# Redesigning a minibinder against a Bacillaceae methyltransferase

Our target was a methyltransferase from Bacillaceae.

Target sequence: MAEKNYDKQLNIETGPERNIKPFLNYYPYEPTPYPVLEQLAKNIELKPSDHVVDYGCGKGRLLFYLNAVFGVNARGIEMDDHLYFLAEKNRLHYLQHRPKSKYQIQFFCMHAEKYIVQPIDNKFYFFNPFSVPIFIKVFNNIMESLEQFDREVDLIFYYPSIEYLSFLENRTIFQLTKEIKIEGEFEHNPNERILIYSYR

Starting binder: MDITDAQYRVLIMILIRIDEEGRRDAKILLNLYGIDESERWLDKEFEESFKDDPEMRRKYAEAKEFIEEFRKQ

Folding the sequences together gives this model.
């Protein structure tokens, strides 16, 4: 019910997909549920000047939602060319009702570890998109950007993997600054939470 | 903000799909980015990438006709 209502309000389609080719170390397409996005939005402060990168963005749901609620700039990274095509179609439909956002949302069809982090990118979203070796490469790219263009950033994890957290806690200077337990879900599955790791 | 080559390819494929969904998406694209600019993108990609492909030549011709019809509205 809520899933179809939000897709309709945003003029997009982010339902399930079959026939997505598997790729080693990348996990299957699954959009962040809208109830999770609602709880993220209630507990995070985003501004139009923020630039969100969604690693493994699928059909783009997270980025359209955050642009609609906060006016953020958005970059989606998706390696599957079919999902990438569907995200670009969603962008056209989304923009039909929101022409002011026409340059705010971009998608890139590429492996996440090859994305060159831009100096303005400051919010990085992960919904368990790939294995920890790929995540470490992505993290190192973020750190290279920070070495060149020091700035405050947040790493945002929905459904965080134990391996990701072990790396962050034991090998990085990022600090856990927020935990958002997903109401109605966390009681049954402690992975149903959002963790925010920050660099200041 | 510049559109990447991959985005151009996706937008070109939308422009040259002449079914009902493709026509709707093409109208949205033309209104959003401008008819002249979208046509320049199409012409550039055709010349650089697929002018020697007979099937793509036919699709390109259909897209040009669609753009002309849209321009007259």
């Amino acid at each position: 019910m809520a899933e179809k209502n939000y897709d309709k309000q945003l003029n997009i389609e982010t339902g399930p997909e079959r026939n997505i080719k598997p790729f080693l170390n990348y996990y299957p397409y699954e959009p962040t549920p809208y109830p999770v996005l609602e709880q993220l939005a209630k507990n995070i402060e985003l501004k139009p000047s923020d630039h969100v990168v969604d690693y493994g963005c699928g059909k783009g749901r997270l980025l359209f939602y955050l642009n609609a609620v906060f006016g953020v700039n958005a970059r989606g990274i998706e390696m599957d060319d079919h999902l990438y095509f569907l995200a670009e179609k969603n962008r056209l439909h989304y923009l039909q009702h929101r022409p002011k956002s026409k340059y705010q949302i971009q998608f890139f069809c590429m492996h996440a570890e090859k994305y060159i982090v831009q100096p303005i990118d400051n919010k990085f979203y992960f919904f368990n998109p790939f294995s920890v070796p790929i995540f470490i490469k992505v993290f190192n790219n973020i750190m290279e950007s920070l070495e060149q263009f020091d700035r405050e950033v947040d790493l945002i994890f929905y459904y965080p993997s134990i391996e990701y957290l072990s790396f962050l806690e034991n090998r990085t200077i990022f600090q856990l600054t927020k935990e958002i337990k997903i109401e109605g879900e966390f009681e049954h599955n402690p992975n149903e939470r959002i963790l925010i790791y920050s660099y200041r | 903000m510049d559109i990447t080559d991959a985005q151009y390819r996706v937008l070109i494929m939308i422009l040259i799909r002449i079914d009902e969904e493709g026509r709707r998406d093409a109208k949205i694209l033309l209104n959003l980015y401008g008819i002249d600019e979208s046509e320049r993108w199409l012409d550039k990609e055709f010349e650089e990438s697929f002018k020697d492909d007979p099937e793509m030549r036919r699709k390109y011709a259909e897209a040009k006709e669609f753009i002309e019809e849209f321009r007259k509205q």

All structures and binding outcomes here were predicted by computer, not measured at the bench.

## Asp25Gln

Let's begin in the binder's second helix, where Asp25 formed a salt bridge with target Lys89 and a hydrogen bond with target His93. Replacing it with glutamine gave a predicted loss. The candidate could not be placed reliably on the target, suggesting that this site needed aspartate's charge, its short reach, or both.

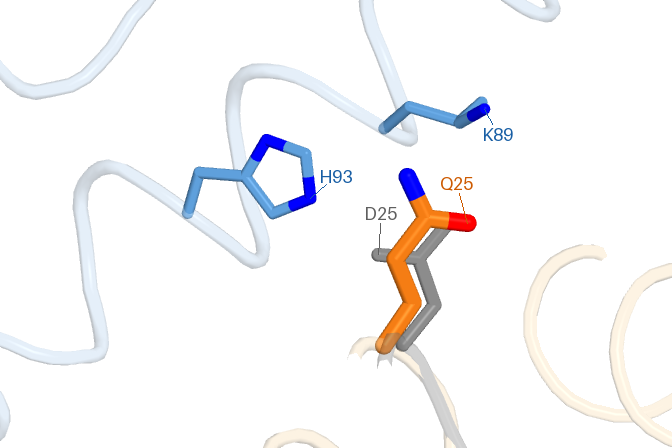
Asp25Gln overlaid on the earlier pose near Lys89 and His93, with the old side chain gray, the new one orange and target residues blue. Here and below, any dashes link polar atoms that lie close in one sampled model; the text follows the consensus of the predictions, so the two can differ.

## Ala6Leu, Leu11Asp and Leu32Pro

Binder Ala6 touched target Tyr84, and Leu11 touched target Leu92. Binder Leu32 nestled among target Leu95, Pro99 and Lys102, making a backbone hydrogen bond to the last. This candidate was a poorer predicted binder, with no dependable pose. Proline can disrupt a helix and aspartate suits greasy surroundings badly, but we could not separate the three effects.

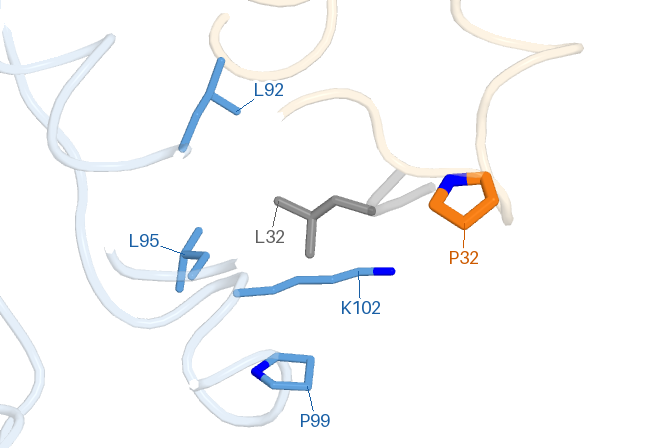
Leu32Pro overlaid on the earlier pose, with target Leu92, Leu95, Pro99 and Lys102.

## Leu11Arg, Glu21Val and Leu32Arg

The same two binder leucines changed here, along with Glu21, another salt-bridge partner of target Lys89. A predicted loss followed, and the placement was uncertain. Removing the acid could have hurt, as could putting positive charges at hydrophobic contacts.

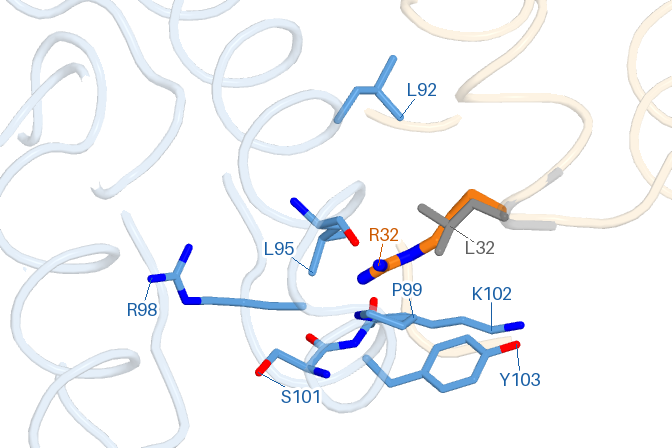
Leu32Arg overlaid on the earlier pose, with target residues including Leu95, Arg98, Pro99 and Lys102.

## Leu32His

Now binder Leu32, the neighbor of target Leu95 and Pro99, changed alone. Histidine made a poorer predicted binder whose position was unresolved. A polar ring probably fitted this patch less well than leucine's branched hydrocarbon.

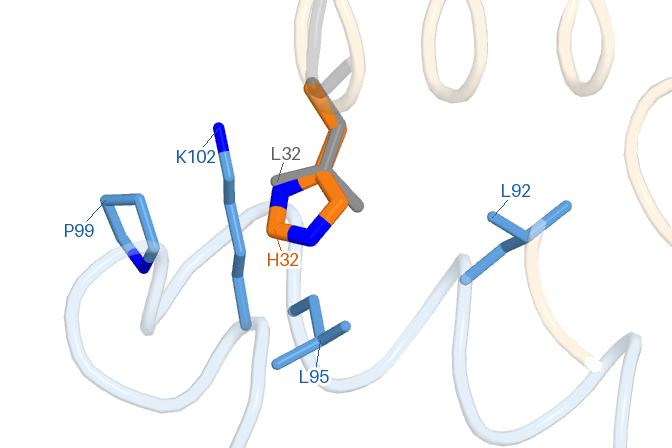
Leu32His overlaid on the earlier pose, with target Leu92, Leu95, Pro99 and Lys102.

## Val10Leu and Asp25Glu

Binder Val10 rested against target Tyr84, Phe85 and Glu88, while Asp25 engaged target Lys89 and His93. Lengthening both brought a predicted loss and no trustworthy complex. The charge was preserved, so extra length at either site may have been the trouble.

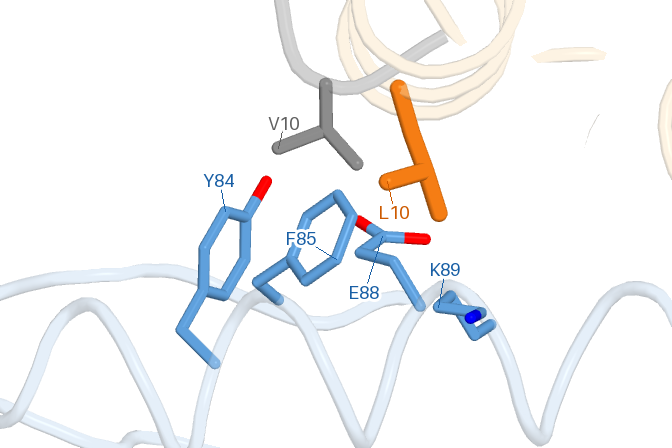
Val10Leu overlaid on the earlier pose, with target Tyr84, Phe85, Glu88 and Lys89.

## Leu32Phe

This candidate put phenylalanine where binder Leu32 met target Leu95, Pro99 and Lys102. It was a poorer predicted binder and could not be positioned with confidence. Since phenylalanine is hydrophobic too, leucine's shape seemed to matter. The starting design remained the running best.

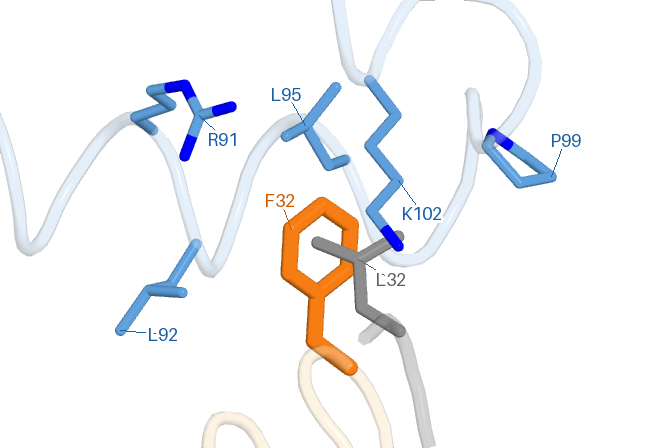
Leu32Phe with target Arg91, Leu92, Leu95, Pro99 and Lys102.

## Asp2Glu and Ser38Val

Binder Asp2, in the opening loop, only grazed target Gln106, and Ser38, in the third helix, had no lasting target contact. The pair produced a predicted gain and became the running best.

Glu2 made a backbone hydrogen bond to target Gln106, while Val38 stayed out of contact. Binder Ile14 now met target Phe85 and Leu92, and Gln7 reached target Gln106, although binder Ala6 and Arg24 lost their links to target Tyr84 and His93, respectively. A small resettling of the interface may have helped, but neither replacement could be credited alone.

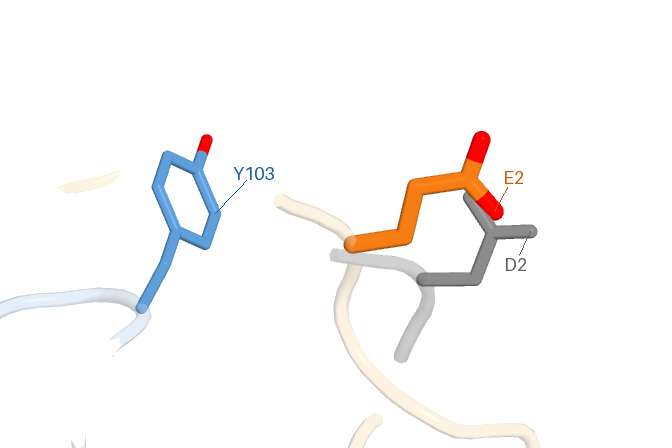
Asp2Glu with target Tyr103.

## Glu2Pro and Leu32Phe

Binder Glu2 held that new hydrogen bond, and Leu32 still sat beside target Leu95 and Pro99. The result was a predicted loss, with the pose in doubt. Phenylalanine had already been unfavorable alone, so proline's part was unclear.

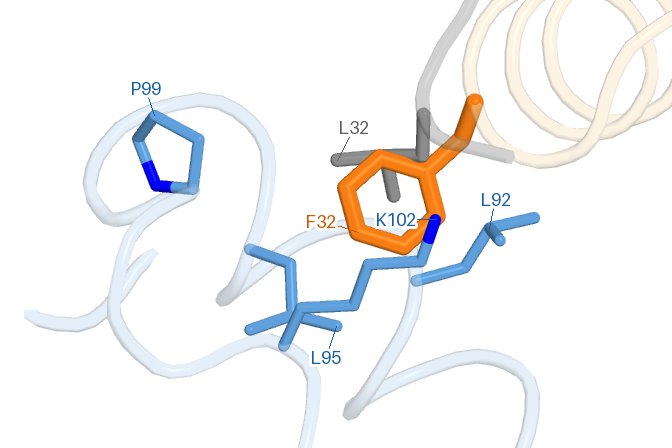
Leu32Phe with target Leu92, Leu95, Pro99 and Lys102.

## Thr4Phe and Val10Ser

Binder Thr4 leaned on target Phe108, and Val10 on target Tyr84, Phe85 and Glu88. Predicted binding was essentially unchanged, and the running best stayed in place.

Phe4 touched target Gln106 instead, and Glu2 lost its bond to that residue. Ser10 gave up target Phe85 but hydrogen-bonded to Tyr84. Gains and losses may have canceled.

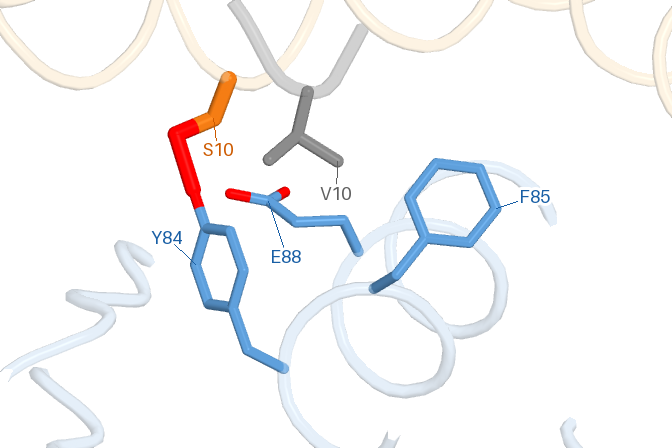
Val10Ser with target Tyr84, Phe85 and Glu88.

## Leu11Tyr

In the running best, binder Leu11 in the first helix merely brushed target Arg91 and Leu92. Tyrosine delivered a large predicted gain and was carried forward.

Tyr11 lay against target Leu92 and hydrogen-bonded to Arg91. Its ring could plausibly span a gap that leucine left, with a hydroxyl suited to the arginine beyond. Binder Ala6, Met13 and Ile28 also picked up contacts with target Tyr84, Phe85 and His93, respectively, while contacts with target Gln106 and Phe108 fell away.

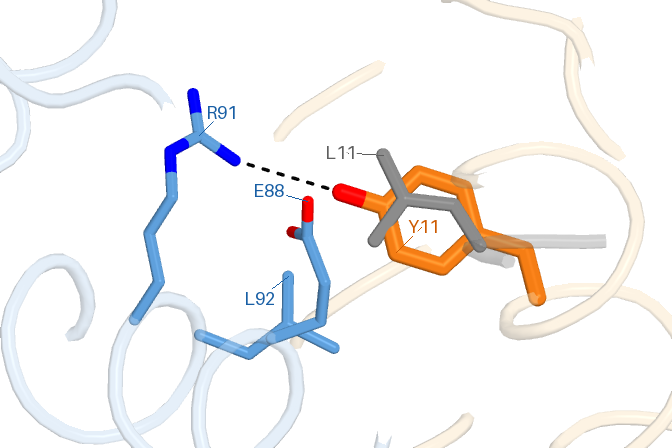
Leu11Tyr with target Glu88, Arg91 and Leu92.

## Glu2Asp and Gln7Leu

Binder Glu2 now just skimmed target Tyr103. Gln7 touched target Glu88 and made a backbone hydrogen bond with target Tyr84. This candidate was a far poorer predicted binder.

The pose shifted: Leu7 lay against target Arg91, the hydrogen bond to Tyr84 disappeared, and Asp2 had no stable partner. I would suspect the loss of the glutamine, though it was not tested alone.

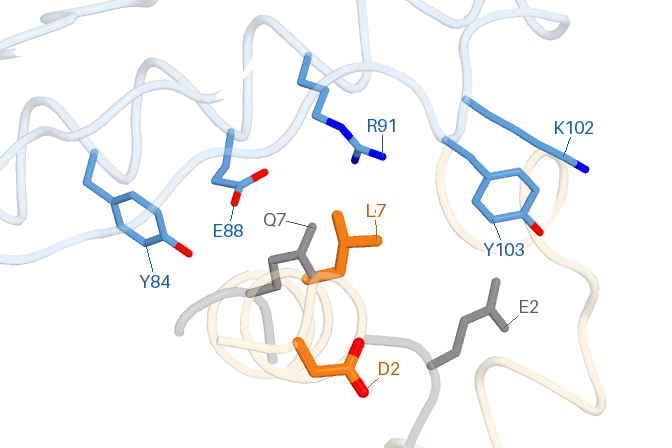
Gln7Leu and Glu2Asp with target Tyr84, Glu88, Arg91, Lys102 and Tyr103.

## Tyr8Phe, Ile16Ser and Ile18Gly

Binder Tyr8 and Ile16 lay in the first helix and Ile18 in the following loop, none in sustained contact with the target. Together the replacements yielded a predicted gain, giving us a new running best.

The new residues stayed out of contact too. Binder Tyr33, however, gained a hydrogen bond to target Lys102's backbone and a contact with target Tyr103, and binder Leu32 regained target Pro99. Some packing was lost, including that of binder Tyr11 against target Leu92. Perhaps the helices settled differently, but the contacts offered no direct explanation.

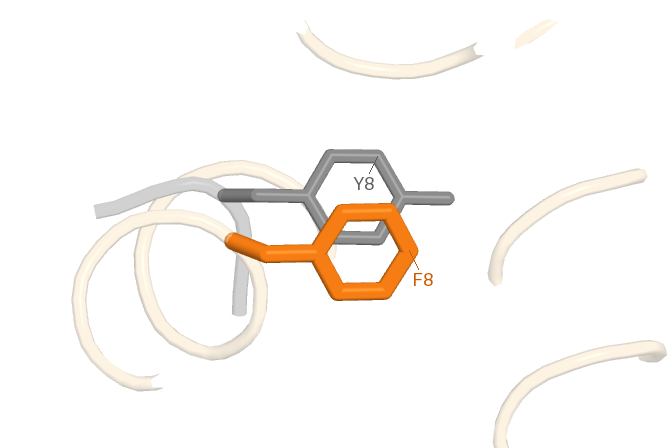
Tyr8Phe, with no target residue near enough to draw.

## Thr4Trp and Tyr33Trp

Binder Thr4 was again touching target Phe108. Binder Tyr33 hydrogen-bonded to target Arg91 and the Lys102 backbone, and lay against Lys102 and Tyr103. The two tryptophans caused a large predicted loss.

Both kept their packing partners, but position 33 lost its hydrogen bonds, and binder Met1 left target Tyr103. The missing hydroxyl was a likely cause, although Trp4 may have contributed.

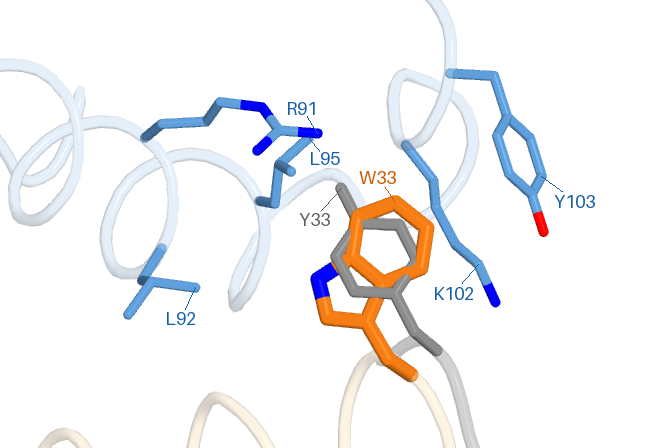
Tyr33Trp with target Arg91, Leu92, Leu95, Lys102 and Tyr103.

## Ile28Asn and Leu29Ile

In the binder's second helix, Ile28 and Leu29 both covered target Leu92, with Ile28 also reaching target Gln96. Here we saw a predicted loss.

Ile29 still met Leu92, but Asn28 retained only Gln96, and binder Asp25 no longer nestled against target His93. Reduced hydrophobic cover for Leu92 was a plausible reason.

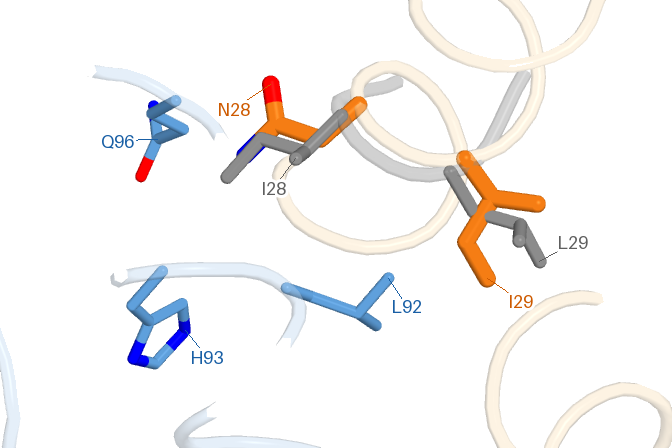
Ile28Asn and Leu29Ile with target Leu92, His93 and Gln96.

## Gln7Phe, Glu21Leu and Asp25Thr

Binder Gln7 was linked to target Tyr84, Glu21 and Asp25 both paired with target Lys89, and Asp25 also bonded to target His93. Predicted binding suffered a large loss, and no reliable pose emerged. Stripping both acids from the lysine probably hurt, though Phe7 could share the blame.

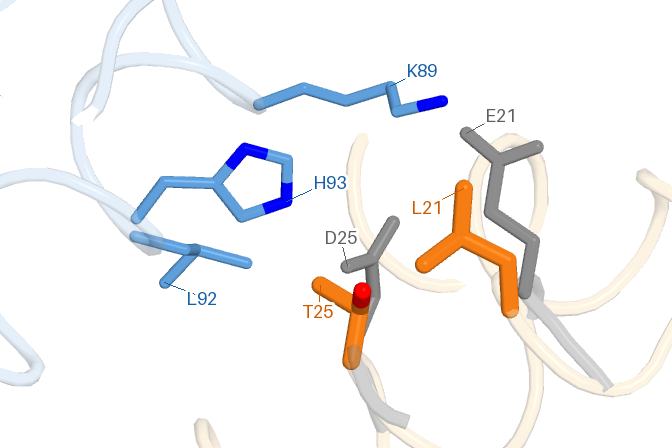
Asp25Thr and Glu21Leu overlaid on the earlier pose, with target Lys89, Leu92 and His93.

## Met13Ala, Ser49Arg and Ala61Glu

Binder Met13 touched target Phe85, whereas Ser49 and Ala61, in the third and fourth helices, had no regular target partners. Predicted binding held about level, so the running best was retained. Ala13 scarcely reached Phe85 and the new charges made no steady contacts, suggesting that the methionine contact was dispensable.

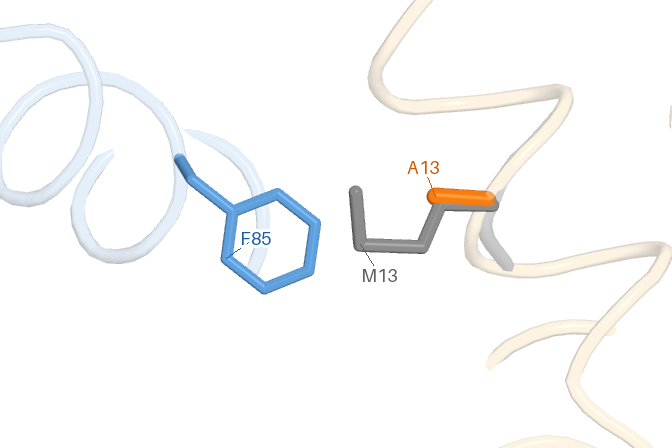
Met13Ala with target Phe85.

## Met13Ser and Ile28Tyr

Binder Met13 met target Phe85, and Ile28 spanned target Leu92 and Gln96. Replacing both made a poorer predicted binder.

Ser13 hardly met Phe85. Tyr28 touched target His93 and hydrogen-bonded to Gln96, but, like asparagine before it, abandoned Leu92. Since shortening residue 13 had been tolerated, that lost cover seemed the likelier cause.

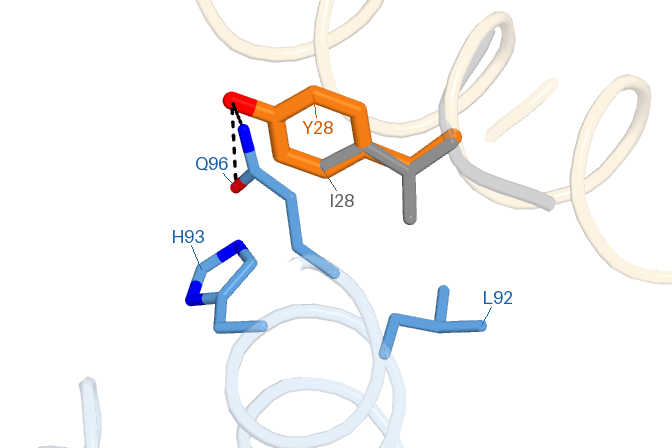
Ile28Tyr with target Leu92, His93 and Gln96.

## What the target wants from a binder

The overall best design carried Asp2Glu, Tyr8Phe, Leu11Tyr, Ile16Ser, Ile18Gly and Ser38Val. It was a far better predicted binder than the start, with a confidently modelled interface.

Final binder: MEITDAQFRVYIMILSRGDEEGRRDAKILLNLYGIDEVERWLDKEFEESFKDDPEMRRKYAEAKEFIEEFRKQ

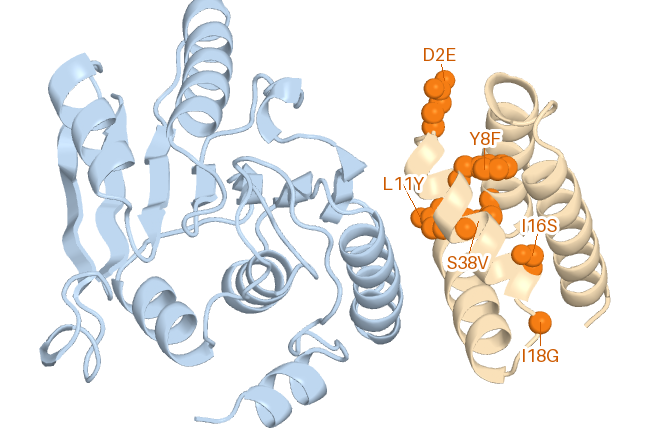
The final complex, with the target pale blue, the binder pale orange and side chains that differ from the start as orange spheres.

So what did the predictions favor? They favored tyrosines at binder positions 11 and 33, both hydrogen-bonded to target Arg91, with Tyr11 the only replacement shown to give a predicted gain alone. They favored acids at binder positions 21 and 25 facing target Lys89, particularly the short Asp25, which also engaged target His93.

For hydrophobic contacts, they favored binder Ile28 and Leu29 over target Leu92, and Leu32 among target Leu95, Pro99 and Lys102. At target Tyr84, they favored keeping binder Gln7, with a small side chain at position 10. Binder positions 4 and 13 looked more forgiving.

The predictions argued against rings at binder position 32 and against neutralizing Asp25. More tentatively, because these replacements came in combination, they disfavored removing Glu21's charge or Tyr33's hydroxyl, putting a hydrophobic residue at position 7, or uncovering target Leu92.